# Mutations in an antibody Fv against a bacterial DUF1413 domain-containing protein

The target was a bacterial DUF1413 domain-containing protein, modelled with this sequence: MPVIKISLTEEEYQELESLANSEKMSIQDFIRYKMLSKKNPSIFTPEEAVDRALKKFKRGDEPFTLPDIYGDDWIRLNPRMTGVFGKRFFNHIKTIEKIEYVGMSSDNRRATYKIV

The starting Fv had a heavy chain (HC) and a light chain (LC), each numbered sequentially: VH: QVQLVQSGAEVKKPGASVKVSCKASGYTFTDHYIHWVRQAPGQGLEWMGYIDPVNGRTSYHQNFKDRVTMTRDTSISTAYMELSRLRSDDTAVYYCARAEPVRRVPTGLGIWGQGTTVTVSS VL: DIVMSQSPSSLSASVGDRVTITCKSSQSLSYNGLDEDFLAWYQQKPGKSPKLLIYWASTRASGVPDRFSGSGSGTDFTLTISSLQPEDFATYYCQQVLSGWTFGQGTKLEIK

The predicted pose of the binder on its target:
């Protein structure tokens, strides 16, 4: 996996950290997501995912994944960005108390969630 | 005040079944999965599976999948674990346990029952 | 199935010693490279139920003395007791809680 090193002033670092925190990401993930975001439809945000999940699922339903939340729309997400979006969503649910992480899917590829 | 209280010790013969109960108190029973863990004498902890008390859906470890049945009765806040076709190597202490989620993410098994000794002998 | 391997299987130590116990997983316990590693540590004394000590690899559970600390990430994890007390002689287990909740085989800590 290639690695890029960049030098930042303290002011640049602080600004990037603030922006990344507002999106609930690390600085590294924030940079990657913003550089590649023009390839993703606007529906792929944690807030939209929560809204879709709450409309589609209820307490007691089988645990679901991000692909289950998005249905046919899921293929519109750049495949290289599924991990970053997954991470953003995971961090977001920690703040909203409506969705809980259950565990990995049976194929160990995706996080599963339930309505609380 | 959160408690899991298990049924008493059992002595069984090979080929029989055992059903262990786990009564929850001090919290809303349907809010948390119940896990089952066993420990043979002098051996380590072995995770058996869990049940979602809302709908009765289970997840079993492969080693127990064909012999274990986990159920619950929400009206009495009680989970059950039934193990069939018992063998002598099923002799163990059987625990129920509940996860302690923090910010909707599991941490580990923070609440445990006292354990139920099951002895399988000829 | 995520396999958890602990070492050593037993050790002898004296009160006041610093001890370390290691746990290795067959695959990363970090979901998607997040900071949380889904690993827990337990203490179990003879005849008693296990007690949760550490979760997310390094976070102490409520009421656990600060001489207990957890470290590591990915696949390699360590439980450290910085100054062993008489009440710390017990068996210690790691557990992954990412998928399938499996335990390590345990480490028995005995008084010398």
């Amino acid at each position: 996996m290639p690695v890029i090193k960049i030098s930042l002033t303290e002011e640049e670092y602080q600004e990037l950290e603030s922006l990344a925190n507002s999106e609930k990401m690390s600085i590294q993930d924030f940079i990657r997501y913003k550089m590649l975001s023009k390839k993703n439809p606007s529906i792929f945000t944690p807030e939209e995912a929560v809204d879709r999940a709450l409309k589609k699922f209820k307490r007691g339903d089988e645990p679901f994944t991000l692909p289950d939340i998005y249905g046919d729309d899921w293929i519109r997400l750049n495949p290289r960005m599924t991990g970053v979006f997954g991470k953003r969503f995971f961090n977001h649910i920690k703040t909203i108390e409506k969705i809980e992480y259950v565990g990995m899917s049976s194929d160990n590829r995706r996080a599963t969630y339930k309505i609380v | 005040q959160v408690q899991l209280v298990q049924s008493g010790a059992e002595v069984k013969k090979p080929g029989a079944s055992v059903k262990v109960s786990c009564k929850a108190s001090g919290y809303t029973f349907t809010d948390h999965y119940i896990h089952w863990v066993r420990q043979a004498p002098g051996q380590g902890l072995e995770w058996m599976g869990y049940i979602d008390p809302v709908n009765g859906r289970t997840s079993y470890h492969q080693n127990f999948k064909d012999r274990v049945t986990m159920t619950r009765d929400t009206s009495i806040s009680t989970a059950y674990m039934e193990l069939s076709r018992l063998r002598s190597d099923d002799t163990a202490v059987y625990y129920c346990a509940r996860a302690e989620p923090v910010r909707r993410v599991p941490t580990g098994l923070g609440i445990w029952g006292q354990g139920t000794t099951v002895t399988v002998s000829s | 199935d995520i396999v958890m391997s602990q070492s050593p299987s037993s050790l002898s130590a004296s009160v006041g010693d610093r001890v370390t116990i290691t746990c290795k997983s067959s695959q990363s316990l970090s979901y998607n490279g997040l900071d949380e590693d889904f690993l827990a540590w337990y203490q179990q004394k003879p005849g008693k139920s296990p007690k949760l000590l550490i979760y997310w690899a390094s976070t102490r559970a409520s009421g656990v003395p600060d001489r207990f600390s957890g470290s590591g990430s990915g696949t390699d994890f360590t439980l450290t007791i910085s100054s062993l007390q008489p009440e710390d002689f017990a068996t210690y287990y790691c557990q992954q809680v990412l998928s399938g909740w499996t335990f390590g085989q345990g480490t028995k800590l005995e008084i010398k």

All structures and binding effects described here were computed, and none was measured.

Round 1. HC V54S made the modelled interaction far weaker. In CDR-H2, HC Val54 had rested against Arg59 and Gly60 of a target loop. The serine variant could not be placed reliably on the target, so its contacts were unknown, but a small polar side chain may have been a poor substitute for valine's nonpolar surface. The starting design remained the incumbent, the best design so far and the basis for the next mutation.

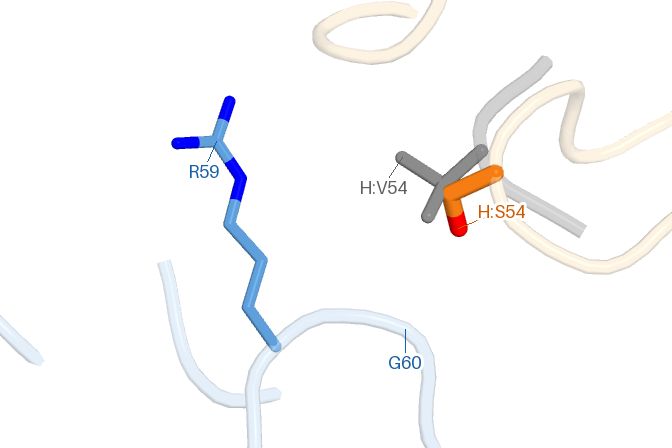
HC V54S beside target Arg59 and Gly60, with the old side chain gray, the new one orange and target residues blue. The close-ups each come from a single predicted structure, whose polar contacts are dashed; the text follows the consensus of the predictions, so the two can differ.

Round 2. LC G33A scored about level with the incumbent and was not kept. The CDR-L1 glycine had grazed target Lys87, and alanine also brushed target Gly83 and Gly86. LC Asp35 gained a salt bridge to target Lys87 and a hydrogen bond to target Asn91, LC Leu34 exchanged target Lys87 for Tyr101, and LC Tyr31 lost target Ala111. These gains and losses may have cancelled.

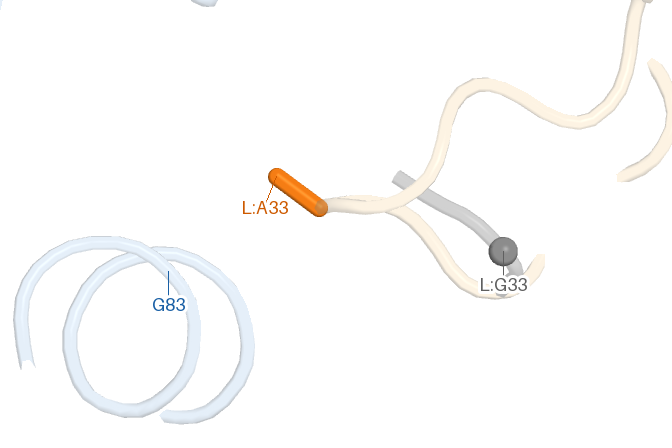
LC G33A near target Gly83, with the old binder laid onto the new pose.

Round 3. HC R104S left the modelled interaction essentially unchanged. In CDR-H3, arginine had formed salt bridges with target Glu97 and Glu100 and lain against target Ile99, Glu100 and Val116. Serine lost the salt bridges but hydrogen-bonded to the target Ile99 backbone, still touched Glu100, and kept the backbone-to-backbone hydrogen bond with target Tyr101. Elsewhere, HC Arg57 lost its salt bridge to target Glu62, and LC Leu98 its backbone bond to target Met104. The positive charge at HC 104 appeared dispensable, though the incumbent kept arginine.

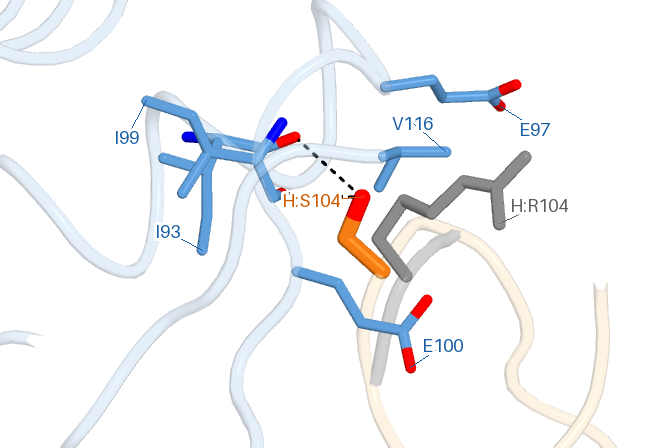
HC R104S among target Ile93, Glu97, Ile99, Glu100 and Val116.

Round 4. LC L98F scored above the incumbent and was carried forward. Like leucine, phenylalanine at this CDR-L3 position lay against target Met104 and shared a backbone hydrogen bond with it. HC Arg57 lost its salt bridge to target Glu62. No new contact explained the gain, although a broad aromatic ring may have fitted the flexible, sulfur-containing methionine more closely.

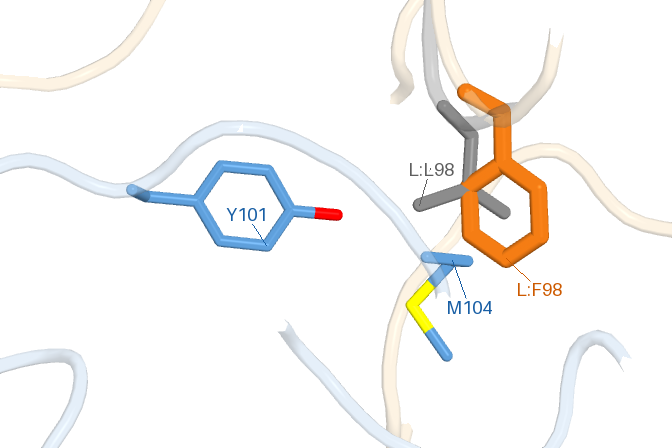
LC L98F beside target Tyr101 and Met104.

Round 5. HC E100D made no appreciable difference to the modelled interaction and was set aside. Neither glutamate nor the shorter aspartate made a lasting target contact from this CDR-H3 position, and the mutation preserved the negative charge.

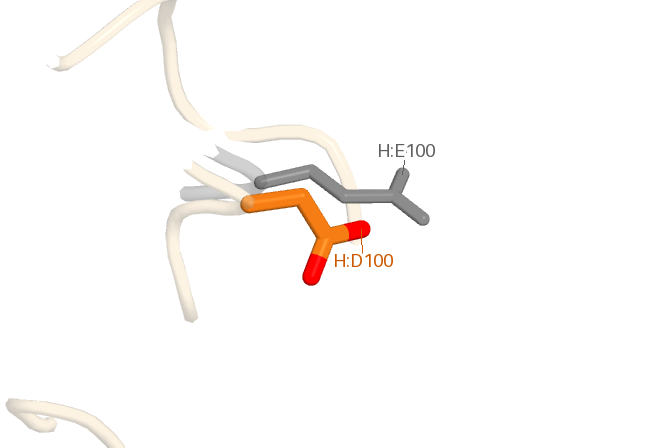
HC E100D, with no target residue close enough to be drawn.

Round 6. With HC P101V, the modelled interaction got stronger, and this variant, which also carried LC L98F, became the incumbent. Proline and valine both sat against target Glu100, while LC Phe98 lost its backbone bond to target Met104. The contacts therefore did not account for the gain. Removing proline's ring may have let CDR-H3 settle more favorably while keeping a compact nonpolar side chain.

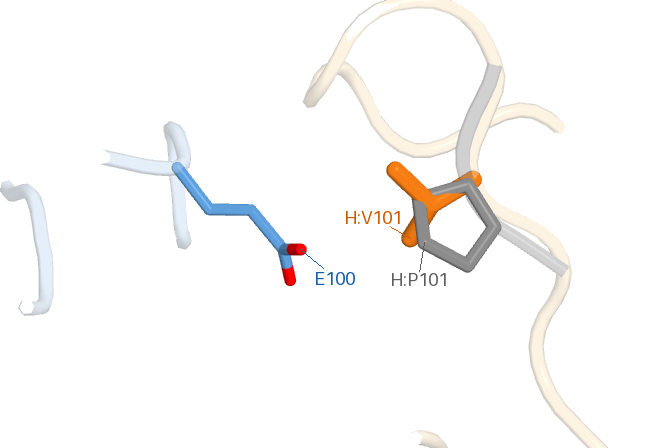
HC P101V next to target Glu100.

Round 7. HC D31G scored on a par with the incumbent and was not adopted. The CDR-H1 aspartate had formed a salt bridge with target Arg59, which glycine only skimmed. The charge pair apparently added little, as can happen when water competes for the charged groups.

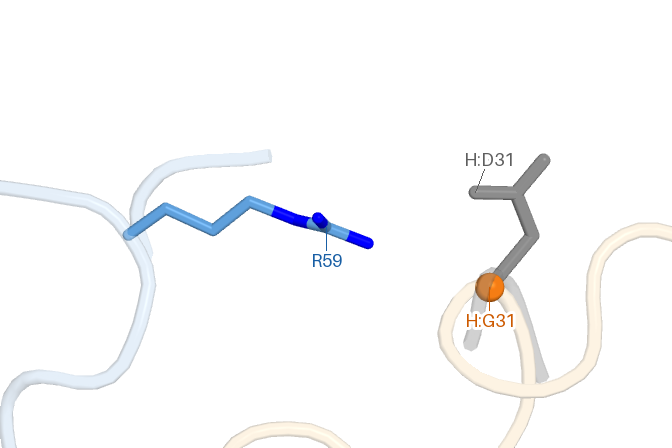
HC D31G next to target Arg59.

Round 8. After LC G33L, the modelled interaction was about as strong as before, and glycine stayed. Despite its bulk, leucine made only the same glancing contact with target Lys87. Together with the alanine result, this suggested that added nonpolar surface found little to engage here.

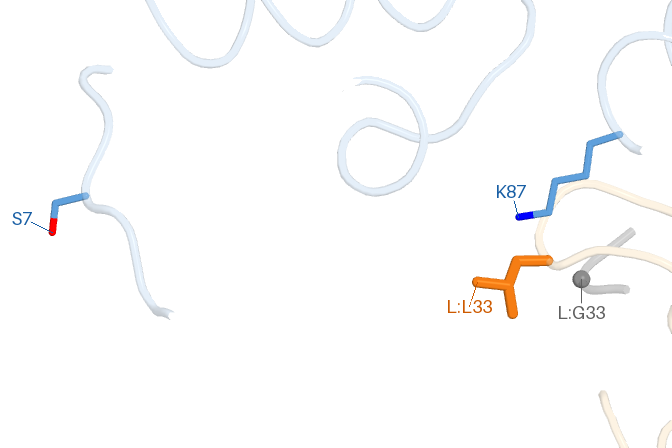
LC G33L with target Ser7 and Lys87.

Round 9. HC R104Y scored below the incumbent and was rejected. Tyrosine kept the backbone bond with target Tyr101 and the contacts with target Glu97, Ile99 and Glu100, and also reached target Lys94 and Val116. It lost the salt bridges to the glutamates. Serine had lost them without penalty on an earlier incumbent, so charge alone was an unlikely cause. A bulky, uncharged ring may have suited this acidic patch less than a flexible cation or a small polar group.

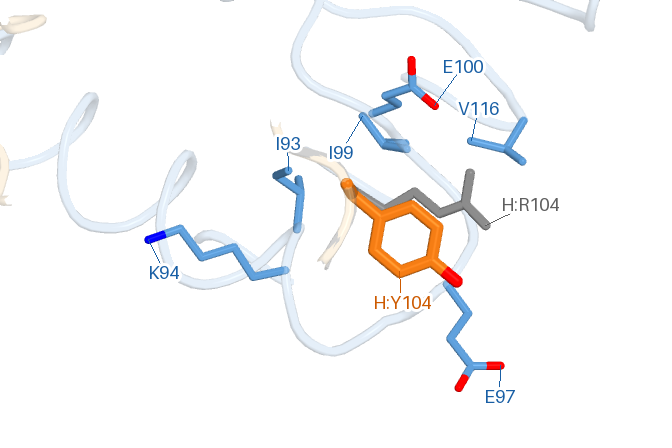
HC R104Y among target Ile93, Lys94, Glu97, Ile99, Glu100 and Val116.

Round 10. HC T30E neither strengthened nor weakened the modelled interaction noticeably, and it was dropped. The CDR-H1 threonine had held target Arg59 through backbone and side-chain hydrogen bonding. Glutamate kept only the backbone bond and formed no salt bridge, despite its complementary charge.

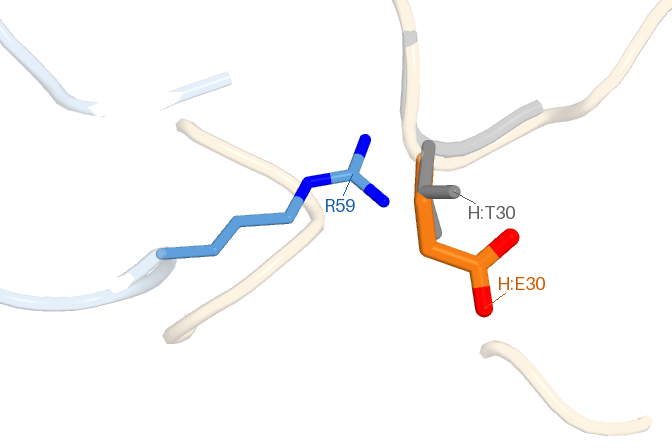
HC T30E beside target Arg59.

Round 11. LC Q27Y scored much like the incumbent, which was retained. Glutamine at this CDR-L1 position had only brushed target Asn108, and tyrosine did the same. The site was probably too peripheral for a ring to contribute.

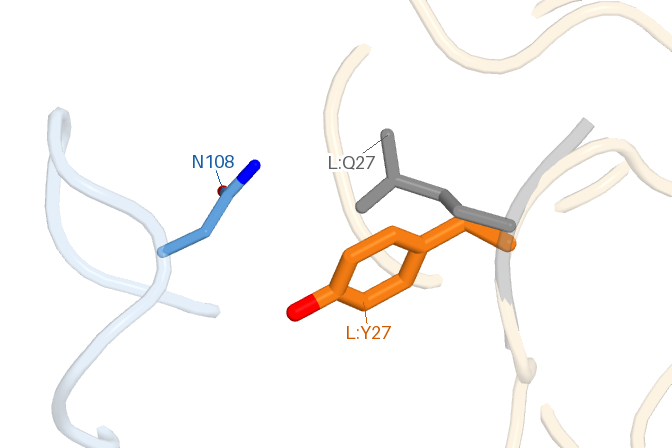
LC Q27Y near target Asn108.

Round 12. The modelled interaction held steady with LC D35Y, which was not carried forward. The CDR-L1 aspartate had made no persistent target contact. Tyrosine hydrogen-bonded to the backbone of target Gly86 and leaned on target Lys87 and Phe90, but LC Leu34 lost its own contact with Phe90. The ring may largely have taken over helix surface that its neighbor already covered.

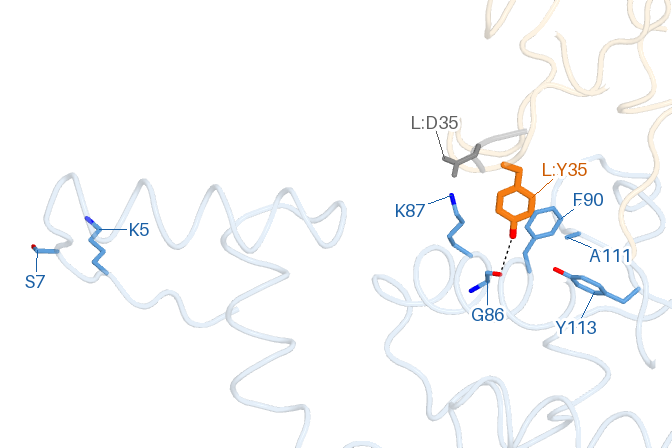
LC D35Y with target Lys5, Ser7, Gly86, Lys87, Phe90, Ala111 and Tyr113.

Round 13. HC R57D scored roughly even with the incumbent and was not kept. In the incumbent, this CDR-H2 arginine lay against target Glu62 and had regained its salt bridge to it. Aspartate instead put a negative charge close to that glutamate. Tolerance of the reversal suggested that the pair mattered little, perhaps because solvent screened it.

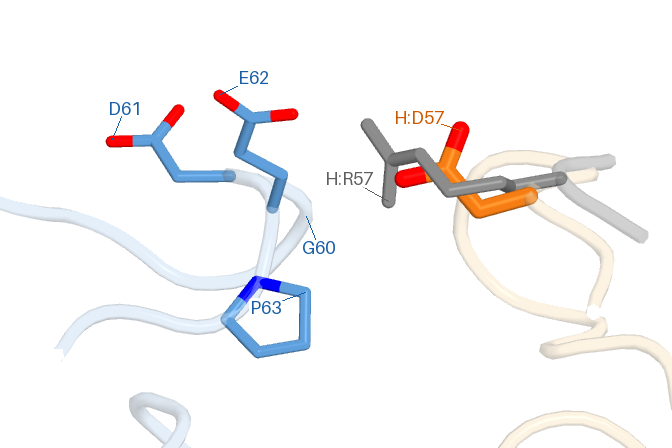
HC R57D beside target Gly60, Asp61, Glu62 and Pro63.

Round 14. HC R104P scored far below the incumbent and was discarded. Arginine had supplied salt bridges to target Glu97 and Glu100, contact with target Ile99 and backbone pairing with target Tyr101. The proline variant gave no dependable binding arrangement to compare. Proline lacks an amide hydrogen and restricts the backbone, so it may have disrupted the pairing that arginine, serine and tyrosine all preserved.

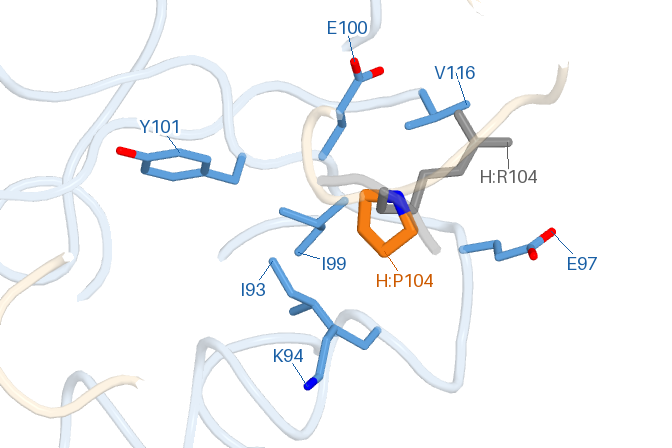
HC R104P among target Ile93, Lys94, Glu97, Ile99, Glu100, Tyr101 and Val116.

Round 15. LC N32D had little effect on the modelled interaction, so asparagine remained. That CDR-L1 residue had touched target Gly83 and hydrogen-bonded to its backbone. Aspartate replaced these contacts with a backbone hydrogen bond to target Lys87, apparently an even exchange.

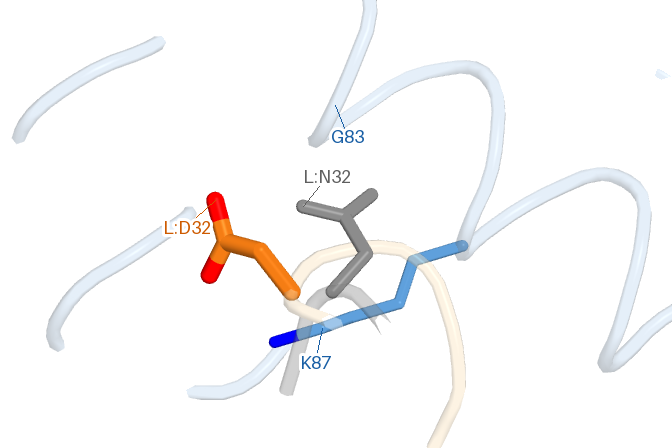
LC N32D with target Gly83 and Lys87.

Round 16. HC D31S scored about the same as the incumbent and was not adopted. Serine gave up the salt bridge to target Arg59 and kept only a faint contact. As with glycine, removing the charge carried no evident cost.

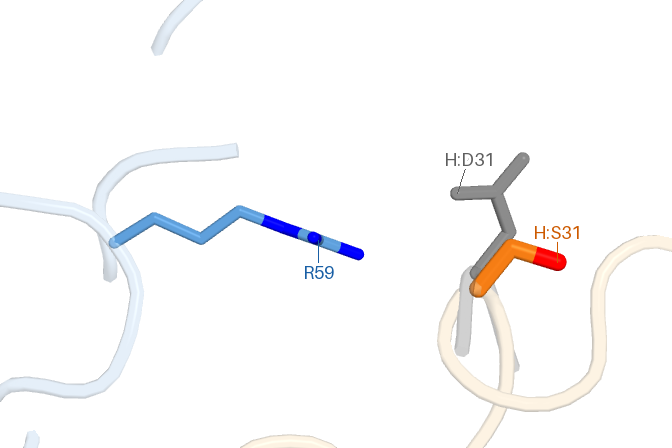
HC D31S next to target Arg59.

The best design overall was LC L98F + HC P101V. It scored far above the starting design, and its interface was predicted with confidence. Its sequence was: VH: QVQLVQSGAEVKKPGASVKVSCKASGYTFTDHYIHWVRQAPGQGLEWMGYIDPVNGRTSYHQNFKDRVTMTRDTSISTAYMELSRLRSDDTAVYYCARAEVVRRVPTGLGIWGQGTTVTVSS VL: DIVMSQSPSSLSASVGDRVTITCKSSQSLSYNGLDEDFLAWYQQKPGKSPKLLIYWASTRASGVPDRFSGSGSGTDFTLTISSLQPEDFATYYCQQVFSGWTFGQGTKLEIK

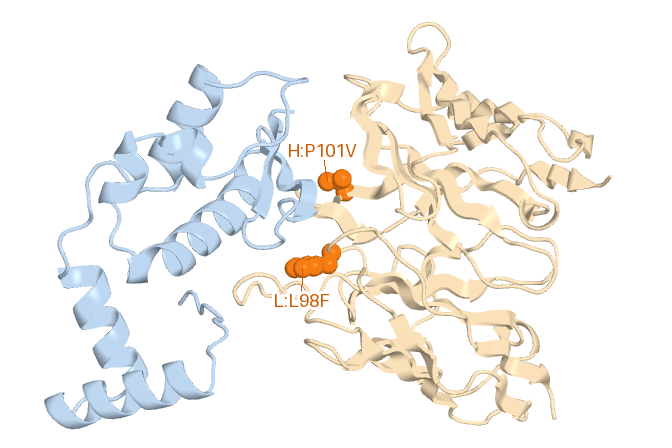
The whole final complex, with the target pale blue, the binder pale orange and the side chains of LC L98F + HC P101V as orange spheres.

The predictions favored refining existing nonpolar contacts, with phenylalanine at LC 98 against target Met104 and valine at HC 101 against target Glu100. They also favored keeping nonpolar valine at HC 54 against target Arg59. At HC 104, they favored backbone pairing with target Tyr101, combined with either arginine or a small polar serine beside the target's glutamates.

Other nonpolar contacts in the final model were never tested by mutation. HC Val105 and LC Leu34 covered target Phe90, HC Pro106 and LC Phe38 met target Tyr101, and LC Tyr31 lay against target Met104 and Ala111. The salt bridge from LC Glu36 to target Lys94 was also untested.

The predictions disfavored serine at HC 54 and proline at HC 104 most strongly, followed by tyrosine at HC 104. They were largely indifferent to the charges at HC 31 and HC 57 and to extra bulk at LC 27, 33 and 35. Against this target, side-chain fit and an intact CDR-H3 backbone appeared to matter more for predicted binding than additional contacts or the salt bridges tested.